The target was centromere protein V from Pancrustacea, and the chain used here may be only one domain of it. The binder was a nanobody, a small single-domain antibody fragment, and its residues are numbered straight along the chain shown, not by an antibody scheme. Structures and binding outcomes alike were computed from predicted interfaces; nothing here has been measured.

Target sequence: MSAMLKYSGSCHCGAIRYEVLAPRELRVVDCNCSVCTKKQNRHFVVPASNFKLVTGHTELTTYTFGTHQAKHMFCSKCGVQSFYIPRSNPDGMAIMPHCLNSPLPLKMVVEKFDGKNCEDQKSKNGFRDRSKH

Starting nanobody: DVQLVESGGGLVQPGGSLRLSCAASESLAYYIIMAWYRQGPGEQRELVAVITIFGSTNYADSVKGRFTISRDNAKNMVYLLMSNLRPEDTAVYYCNRGGAKPWGQGTQVTVSS

Backbone model:
């Protein structure tokens, strides 16, 4: 399986810039929960330690709903969401691959994810183990 | 990379309280989340609590209502206030920025029944 790459990403206006350590081959999920459907959310998850915000800390706006466990963050200037903290992996970061600028991943495999019916897949502590590589 | 040092563990009776501290070697403002994990005897390490840079939190179901995570970015400190402790809370507690290796030494919490 492929080595880890350091990807650089941003929102559209450039106010939010970040780096992600992730494999060359990305397992991307297509989430069907209500907010993800409206955003056309495709993401992959990394441990939070593999994510670094380079600039734009003060330019993030956070949105939560329902149980308020997922922390959706987006650029306050241009509205683009490049990442968020998923409900199932609060020590992880969900990354939108379409906001990565360089390098391009070698391969992306897209899988459907039933975000509406995932509660019974949680660990004994109510968290999922999807922030691992 | 940031160095994290856990402290504040000890022996307590059931129903007791402890506050764990995590001192960071650099500014916590660079990290979107900080977290506490624990590992009990013969168990795998598990996530206990997460706090975001904005102050919002998530907790494991087993500790909700009893534990409070907090951060002080000016002092580069993360805390875990543990109340109403139970024997099953006995573990080594670790502070981490979310899956970072190597893990710290941790701080032992023992709740004797």
């Amino acid at each position: 399986m492929s080595a880890m790459l350091k990807y650089s990403g941003s929102c559209h206006c450039g106010a939010i810039r970040y780096e992600v350590l992730a494999p060359r081959e990305l397992r991307v999920v297509d989430c069907n929960c209500s907010v993800c459907t409206k955003k056309q959310n495709r993401h992959f998850v990394v441990p939070a330690s593999n994510f670094k915000l380079v600039t734009g800390h003060t330019e993030l706006t956070t949105y939560t709903f329902g149980t308020h466990q997922a922390k959706h963050m987006f650029c306050s200037k241009c509205g683009v969401q490049s990442f968020y903290i998923p409900r199932s992996n609060p020590d992880g970061m969900a990354i939108m691959p379409h906001c990565l600028n360089s390098p391009l991943p070698l391969k992306m495999v897209v899988e459907k994810f039933d975000g509406k019916n995932c509660e019974d897949q949680k660990s004994k502590n109510g968290f999922r183990d999807r922030s691992k590589h | 990379d940031v160095q994290l040092v856990e402290s504040g563990g000890g022996l307590v009776q059931p129903g007791g309280s402890l506050r764990l501290s995590c001192a960071a070697s650099e500014s916590l403002a660079y990290y979107i989340i900080m977290a506490w994990y624990r590992q009990g005897p013969g168990e795998q390490r598990e996530l206990v609590a997460v706090i975001t840079i904005f102050g919002s939190t998530n907790y494991a179901d087993s500790v909700k209502g009893r534990f409070t995570i907090s951060r002080d970015n000016a002092k580069n400190m993360v805390y875990l206030l543990m109340s109403n402790l139970r024997p099953e809370d006995t573990a080594v507690y670790y502070c981490n920025r979310g899956g970072a290796k190597p893990w710290g030494q941790g701080t032992q919490v023992t709740v004797s029944s």

The site on the target was mixed. Its strands offered a greasy surface, with Phe51, Leu53, Leu60, Met73, Phe83, Ile85 and Met93, edged by the polar or charged Lys52, Thr62 and Lys71. A short helical stretch gave Ala48 and Ser49, and loops added His57, His68, Gln69, Pro90, Asp91, Asn125 and Phe127. In the starting model, the binder's first loop (CDR1) lay over the greasy strands, its second (CDR2) reached toward His57, Lys71 and Pro90, and its third (CDR3) ran beside Ala48 and Ser49.

The first mutant carried Ala29Thr, in CDR1. Introduced into the starting design, the replacement was predicted to produce a gain in binding to the target, and it was carried forward. Ala29 had made no steady contact; Thr29 packed against the target's His57. Nearby, binder Ile32 picked up target Phe83, and binder Phe54 picked up target Thr62. The likely reason is size: threonine has a little more side chain to reach with.

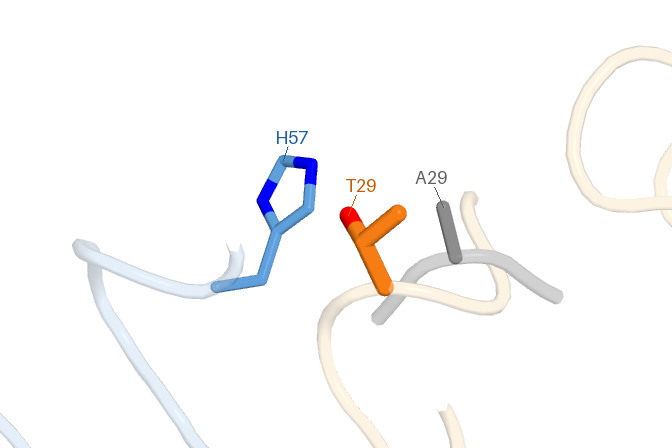
Close-up of Ala29Thr beside the target's His57, with the old side chain gray, the new one orange and the target blue. In every panel, a dashed line is a polar contact in that particular model; the description keeps to bonds found in a majority of the models.

Next came Arg97Ser + Gly98His, neighbors in CDR3. With this pair applied to the binder, binding was predicted to go down, and by a large margin, so the best design so far stayed as it was. Arg97 had packed on target Ser49 and hydrogen-bonded through its side chain to that residue's backbone, while Gly98 had paired backbone to backbone with target Ala48 and Ser49. The mutant's model settled on no reliable placement. Serine is much shorter than arginine and histidine much bulkier than glycine, so either change may have contributed; the pair cannot be separated here.

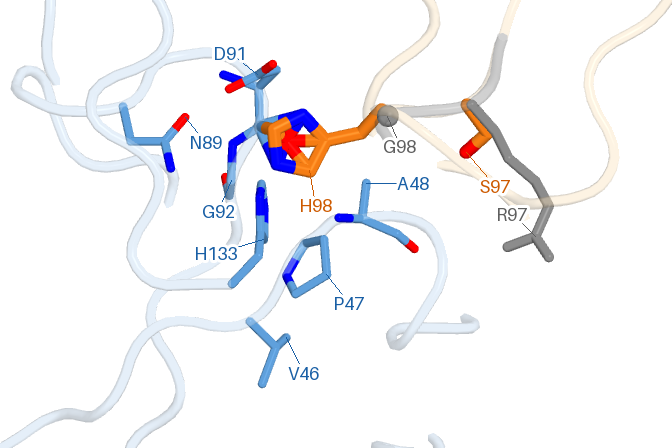
Close-up of Arg97Ser + Gly98His, with target residues including Ala48, Asp91 and His133.

The Thr52Tyr mutant changed CDR2. In terms of binding the target, the replacement presumably made the binder on par with the best design so far, and it was not carried forward. Thr52 had only grazed target Lys71 and Ile85. Tyr52 packed on both and added a side-chain hydrogen bond to the backbone of target Pro90. Against that, binder Ile32 lost target Phe83 and binder Asn58 lost target Pro90. The new contacts of the larger, aromatic side chain were probably offset by those losses.

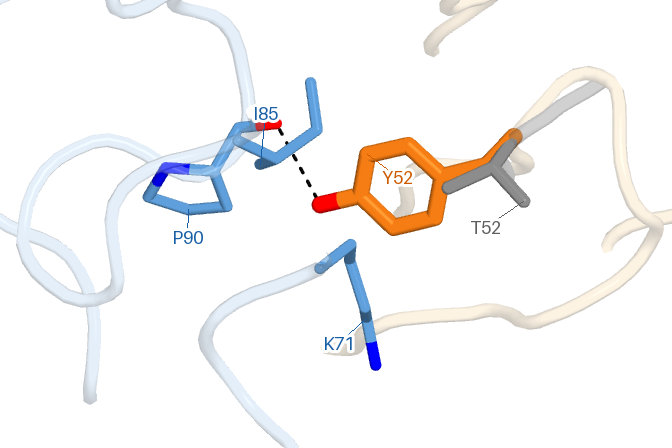
Close-up of Thr52Tyr with the target's Lys71, Ile85 and Pro90.

Tyr30His + Tyr59Lys touched CDR1 and the end of CDR2. For this mutant, binding was expected to be stronger than that of the best design so far, and both replacements were carried forward. Tyr30 had packed on target Lys52 and paired backbone to backbone with target Leu53. His30 kept both contacts and added a side-chain hydrogen bond to Leu53's backbone, which its polar ring makes possible. Tyr59 had only brushed target Phe127, and Lys59 made no steady contact. The visible gain was at position 30, but the two changes came together and the credit stays shared.

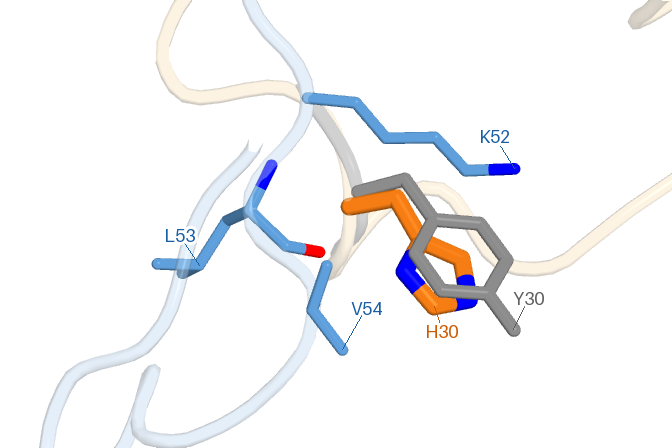
Close-up of Tyr30His with the target's Lys52, Leu53 and Val54.

His30Gly then stripped that CDR1 position of its side chain. As a result of the replacement, predicted affinity decreased, and the best design so far was kept. The backbone pairing with target Leu53 survived, but the packing on Lys52 and the side-chain hydrogen bond were gone. Binder Ile32 gained target Leu53 and Val50 gained Asp91, while Ile32 lost Phe83 and Phe54 lost Thr62. The simplest inference is that glycine had no side chain with which to replace what histidine supplied.

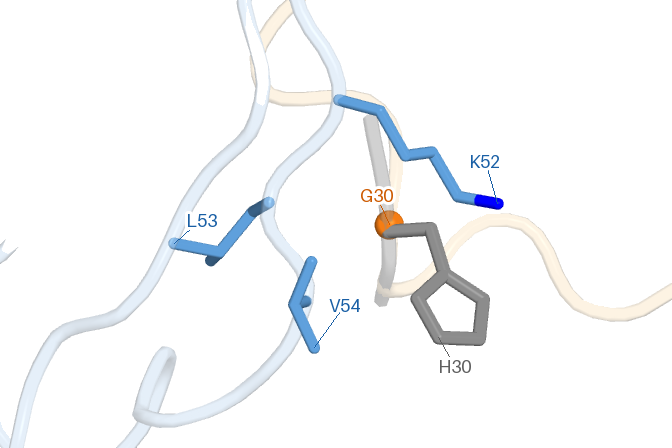
Close-up of His30Gly with the target's Lys52, Leu53 and Val54.

Gly98Trp put the largest natural side chain into CDR3. Judged against the best design so far, the mutant's predicted hold on the target was far looser, and the replacement was dropped. Gly98 had been making backbone hydrogen bonds with target Ala48 and Ser49; with Trp98 the model gave no dependable placement at all. Here position 98 changed alone, so the loss belongs to it. Tryptophan's bulk was probably too much for a spot where the binder's backbone ran close to the target's.

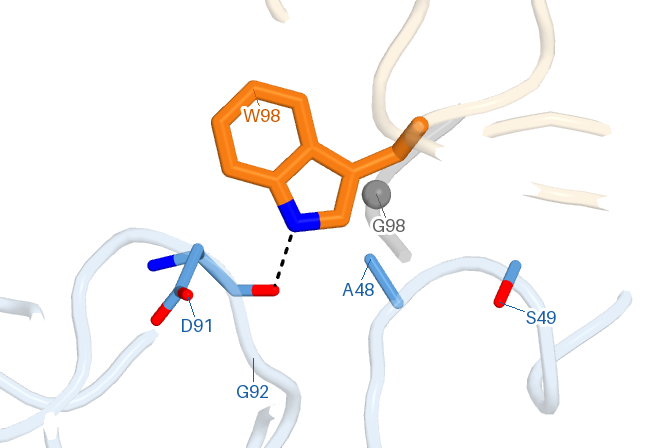
Close-up of Gly98Trp with the target's Ala48, Ser49, Asp91 and Gly92.

Thr29Ala + Ile33Val made two CDR1 side chains smaller. Introduced into the best design so far, the pair was predicted to produce a loss in binding to the target, and neither replacement was kept. Ala29 merely skimmed target Leu53 and His57, where Thr29 had packed on His57. Val33 still packed on target Ala48 and Ile85 but no longer on Asp91, and binder Ile32 let go of Ile85. Less side chain probably meant less contact, though the two shares cannot be told apart.

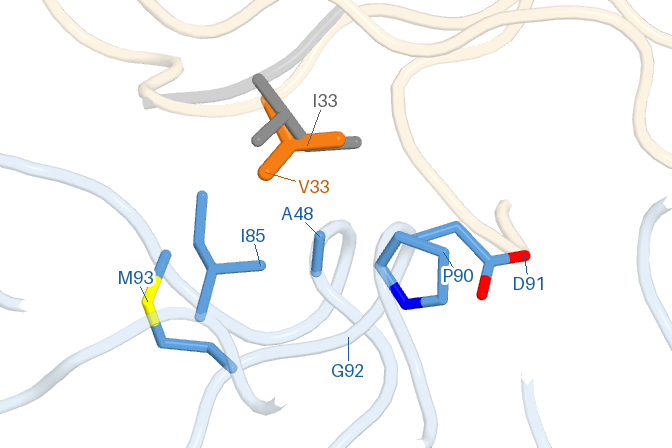
Close-up of Ile33Val with target residues including Ala48, Ile85 and Asp91.

Ile32Leu was a swap between side chains of equal size and greasiness, in the middle of CDR1. When it was applied to the binder, binding was predicted to go down, and the best design so far stood. Ile32 had packed on target Phe51, Met73, Phe83, Ile85 and Met93. Leu32 kept four of these and lost Ile85. Since size and polarity barely changed, the different branching of the side chain is the likeliest cause.

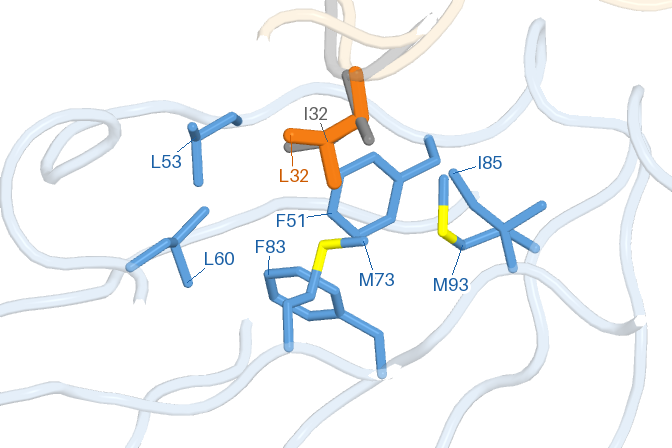
Close-up of Ile32Leu with target residues including Phe51, Met73, Phe83 and Ile85.

Ile33Arg brought a positive charge to the neighboring position. In terms of binding the target, it presumably made the binder far inferior to the best design so far, and it was not kept. Ile33 had packed on target Ala48, Ile85 and Asp91. An arginine might have been hoped to pair with the acidic Asp91, but the model found no trustworthy placement. A long, charged side chain was probably a poor match for the nonpolar Ala48 and Ile85.

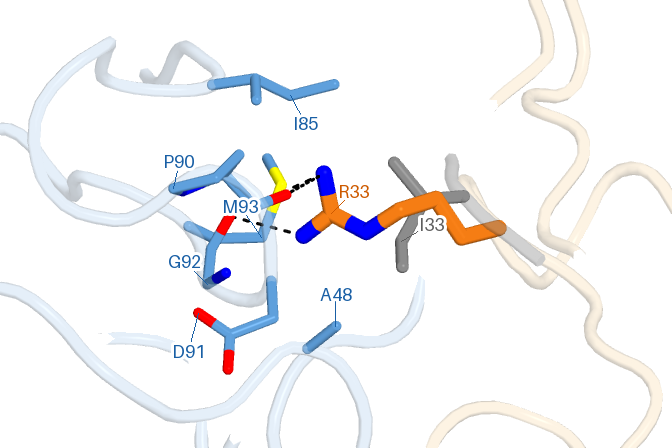
Close-up of Ile33Arg with target residues including Ala48, Ile85 and Asp91.

Thr29Ala + Arg97Asp paired a CDR1 change with a charge reversal in CDR3. For this mutant, binding was expected to be far weaker than that of the best design so far, which was retained. Arg97 had held target Ser49 by packing, by a side-chain hydrogen bond to its backbone and by backbone pairing. With both replacements the placement became unreliable. Thr29Ala had also been part of the milder loss seen with Ile33Val, where the pose held, so the shorter, oppositely charged Asp97 is the stronger suspect, though not a proven one.

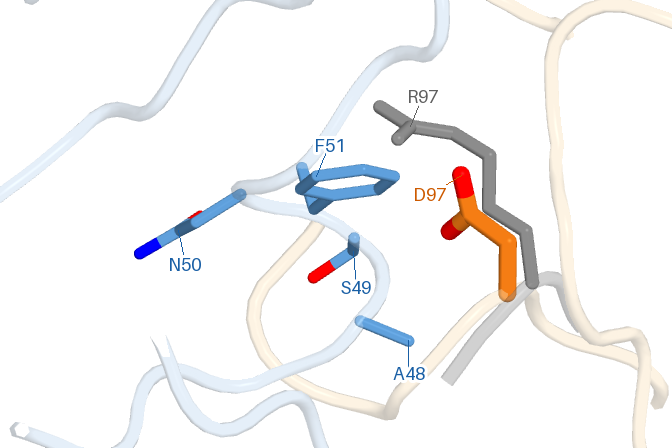
Close-up of Arg97Asp with the target's Ala48, Ser49, Asn50 and Phe51.

Phe54Asp replaced a large aromatic side chain in CDR2 with a small acidic one. As a result, predicted affinity increased, and the mutant became the best design so far. Phe54 had packed on target Leu60, Thr62 and Met73. Asp54 gave up Leu60 and Met73 but kept Thr62 and hydrogen-bonded to it, while binder Thr52 moved onto Met73. A polar partner for the polar Thr62 probably helped, but the contacts, fewer at position 54 than before, explain the gain only in part.

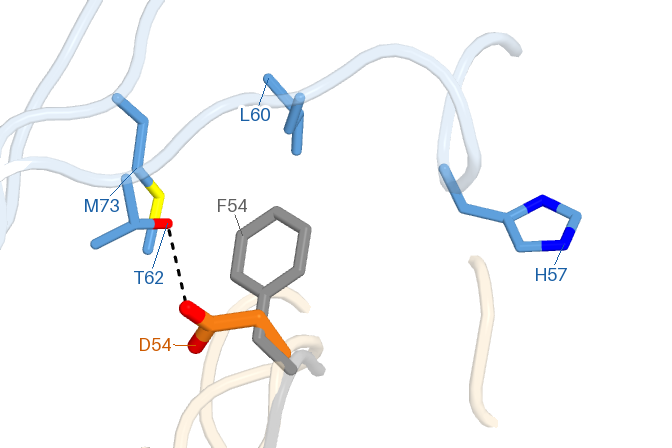
Close-up of Phe54Asp with the target's His57, Leu60, Thr62 and Met73.

Thr57Phe + Gly98Tyr added an aromatic ring to CDR2 and another to CDR3. Judged against the best design so far, this mutant's predicted hold on the target was far looser, and both replacements were left behind. The whole pose shifted. Phe57 lost the backbone hydrogen bond to target Lys71, and Tyr98 packed on target Ala48, Pro90 and Asp91 but lost glycine's backbone bonds to Ala48 and Ser49. Binder Tyr37 also lost its hydrogen bond to Asp91. A new salt bridge from binder Glu26 to target Lys52 did not make up for this. Bulk at 98 was probably a factor, but the effects of the pair remain mixed.

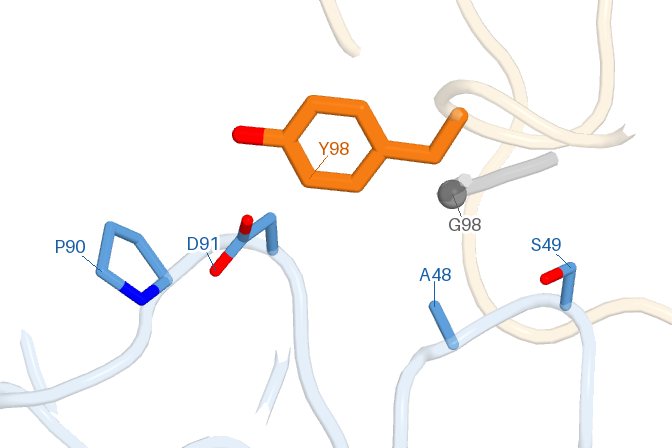
Close-up of Gly98Tyr with the target's Ala48, Ser49, Pro90 and Asp91.

His30Phe returned to CDR1 with a ring that cannot hydrogen-bond. Introduced into the best design so far, it was predicted to produce a loss in binding to the target, and His30 stayed. Phe30 still packed on target Lys52 and kept the backbone pairing with Leu53; what vanished was the side-chain hydrogen bond to Leu53's backbone. The Glu26 to Lys52 salt bridge appeared again, and binder Thr52 gained Ile85, without rescuing the design. The lost polar contact is the likely cause.

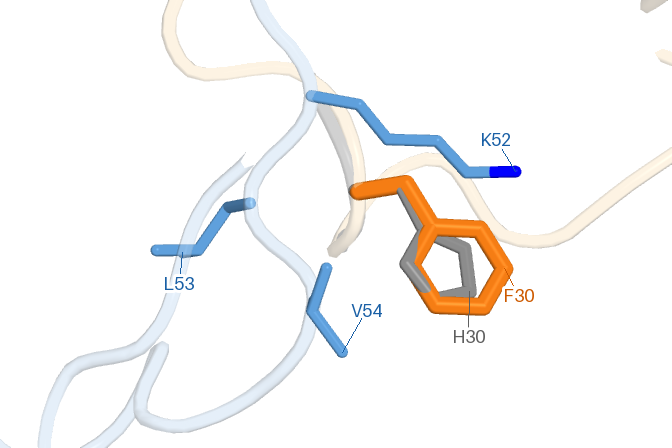
Close-up of His30Phe with the target's Lys52, Leu53 and Val54.

Arg97Ile tested the CDR3 arginine position on its own. With the replacement applied, binding was predicted to go down, and Arg97 was retained. Ile97 still packed on target Ser49 but could not make the side-chain hydrogen bond to its backbone. Binder Asn58 also lost target Pro90, while Glu26 gained Lys52 and Thr52 gained Ile85. Isoleucine is nonpolar, so the missing hydrogen bond probably accounts for much of the loss.

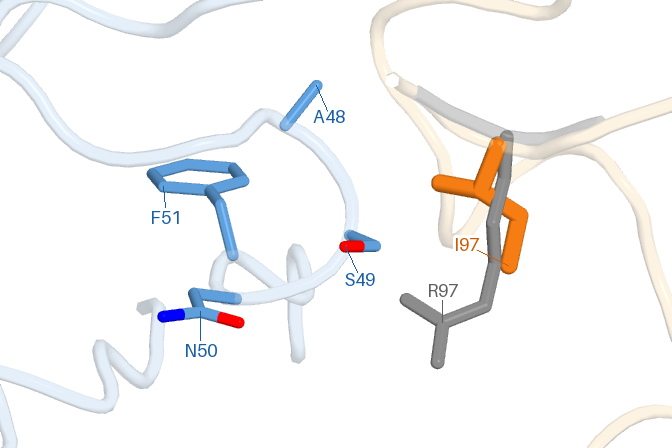
Close-up of Arg97Ile with the target's Ala48, Ser49, Asn50 and Phe51.

Ile53Leu + Asn58Val changed two CDR2 positions. In terms of binding the target, the pair presumably made the binder inferior to the best design so far, and it was set aside. Binder Leu53 packed on target His57 just as Ile53 had. Val58 kept target Pro90 but lost the side-chain hydrogen bond to Gln69's backbone, which a nonpolar valine cannot make. Elsewhere, Asp54 lost its hydrogen bond to Thr62, and Leu47 lost Pro90. New contacts from Asn96 to Ser49 and from Ala100 to Pro47 did not compensate. The blame leans toward position 58 without being settled.

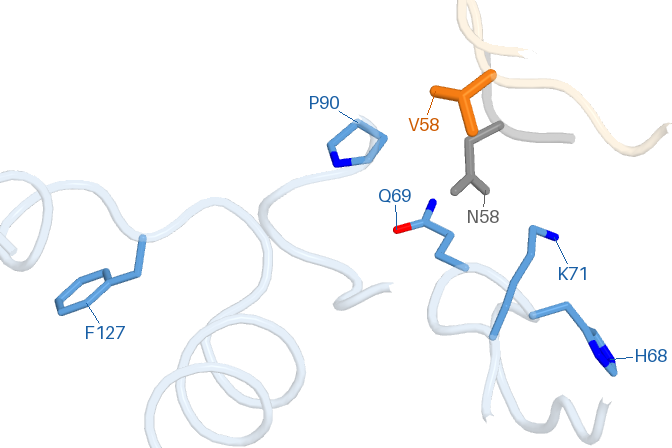
Close-up of Asn58Val with target residues including His68, Gln69 and Pro90.

The overall best was therefore the Phe54Asp mutant, which carried Ala29Thr + Tyr30His + Phe54Asp + Tyr59Lys relative to the start. Its binding was predicted to be far stronger than the starting design's, with a confidently modelled interface.

Final nanobody: DVQLVESGGGLVQPGGSLRLSCAASESLTHYIIMAWYRQGPGEQRELVAVITIDGSTNKADSVKGRFTISRDNAKNMVYLLMSNLRPEDTAVYYCNRGGAKPWGQGTQVTVSS

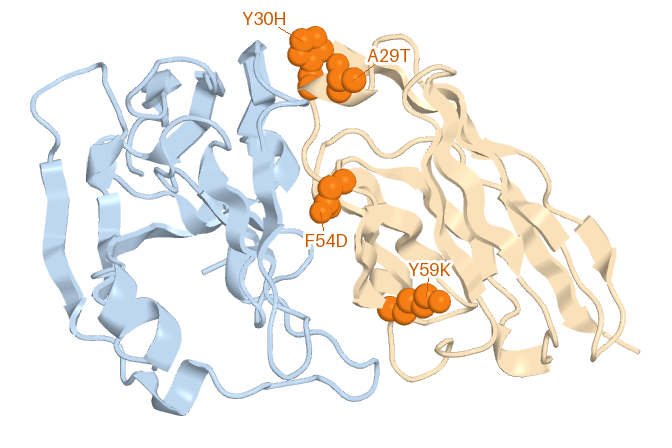
The whole final complex, target pale blue and binder pale orange, with the side chains that differ from the start as orange spheres.

Taken together, the predictions favor a binder that matches this target's greasy strands and its exposed backbone separately. At position 32 they favor isoleucine, set among Phe51, Met73, Phe83, Ile85 and Met93; even leucine cost something. Position 33 appears to want a nonpolar side chain against Ala48 and Ile85, and arginine there was heavily penalized. Valine's effect is less certain, because it came with another change.

Around these, polar side chains did useful work. Histidine at 30 was favored over both glycine and phenylalanine, in keeping with its hydrogen bond to Leu53's backbone. Arginine at 97 was favored over isoleucine, and the serine and aspartate mutants fared far worse, though each carried a second change. Aspartate at 54 suited Thr62 better than phenylalanine did, and threonine at 29 was a small side chain that paid off beside His57. Asparagine at 58 looks worth keeping for Gln69, with the doubt that belongs to a paired test.

Position 98 is best left as glycine, where the backbone meets Ala48 and Ser49: tryptophan alone was predicted to be ruinous, and histidine and tyrosine did no better in pairs. Position 52 tolerated tyrosine without benefit, and the separate value of Lys59 remains unknown. The things to avoid are bulk at 98, charge at 33, and the loss of side chains that hydrogen-bond to the target's backbone. An added contact elsewhere, such as the Glu26 to Lys52 salt bridge, was not enough to offset such losses in these models.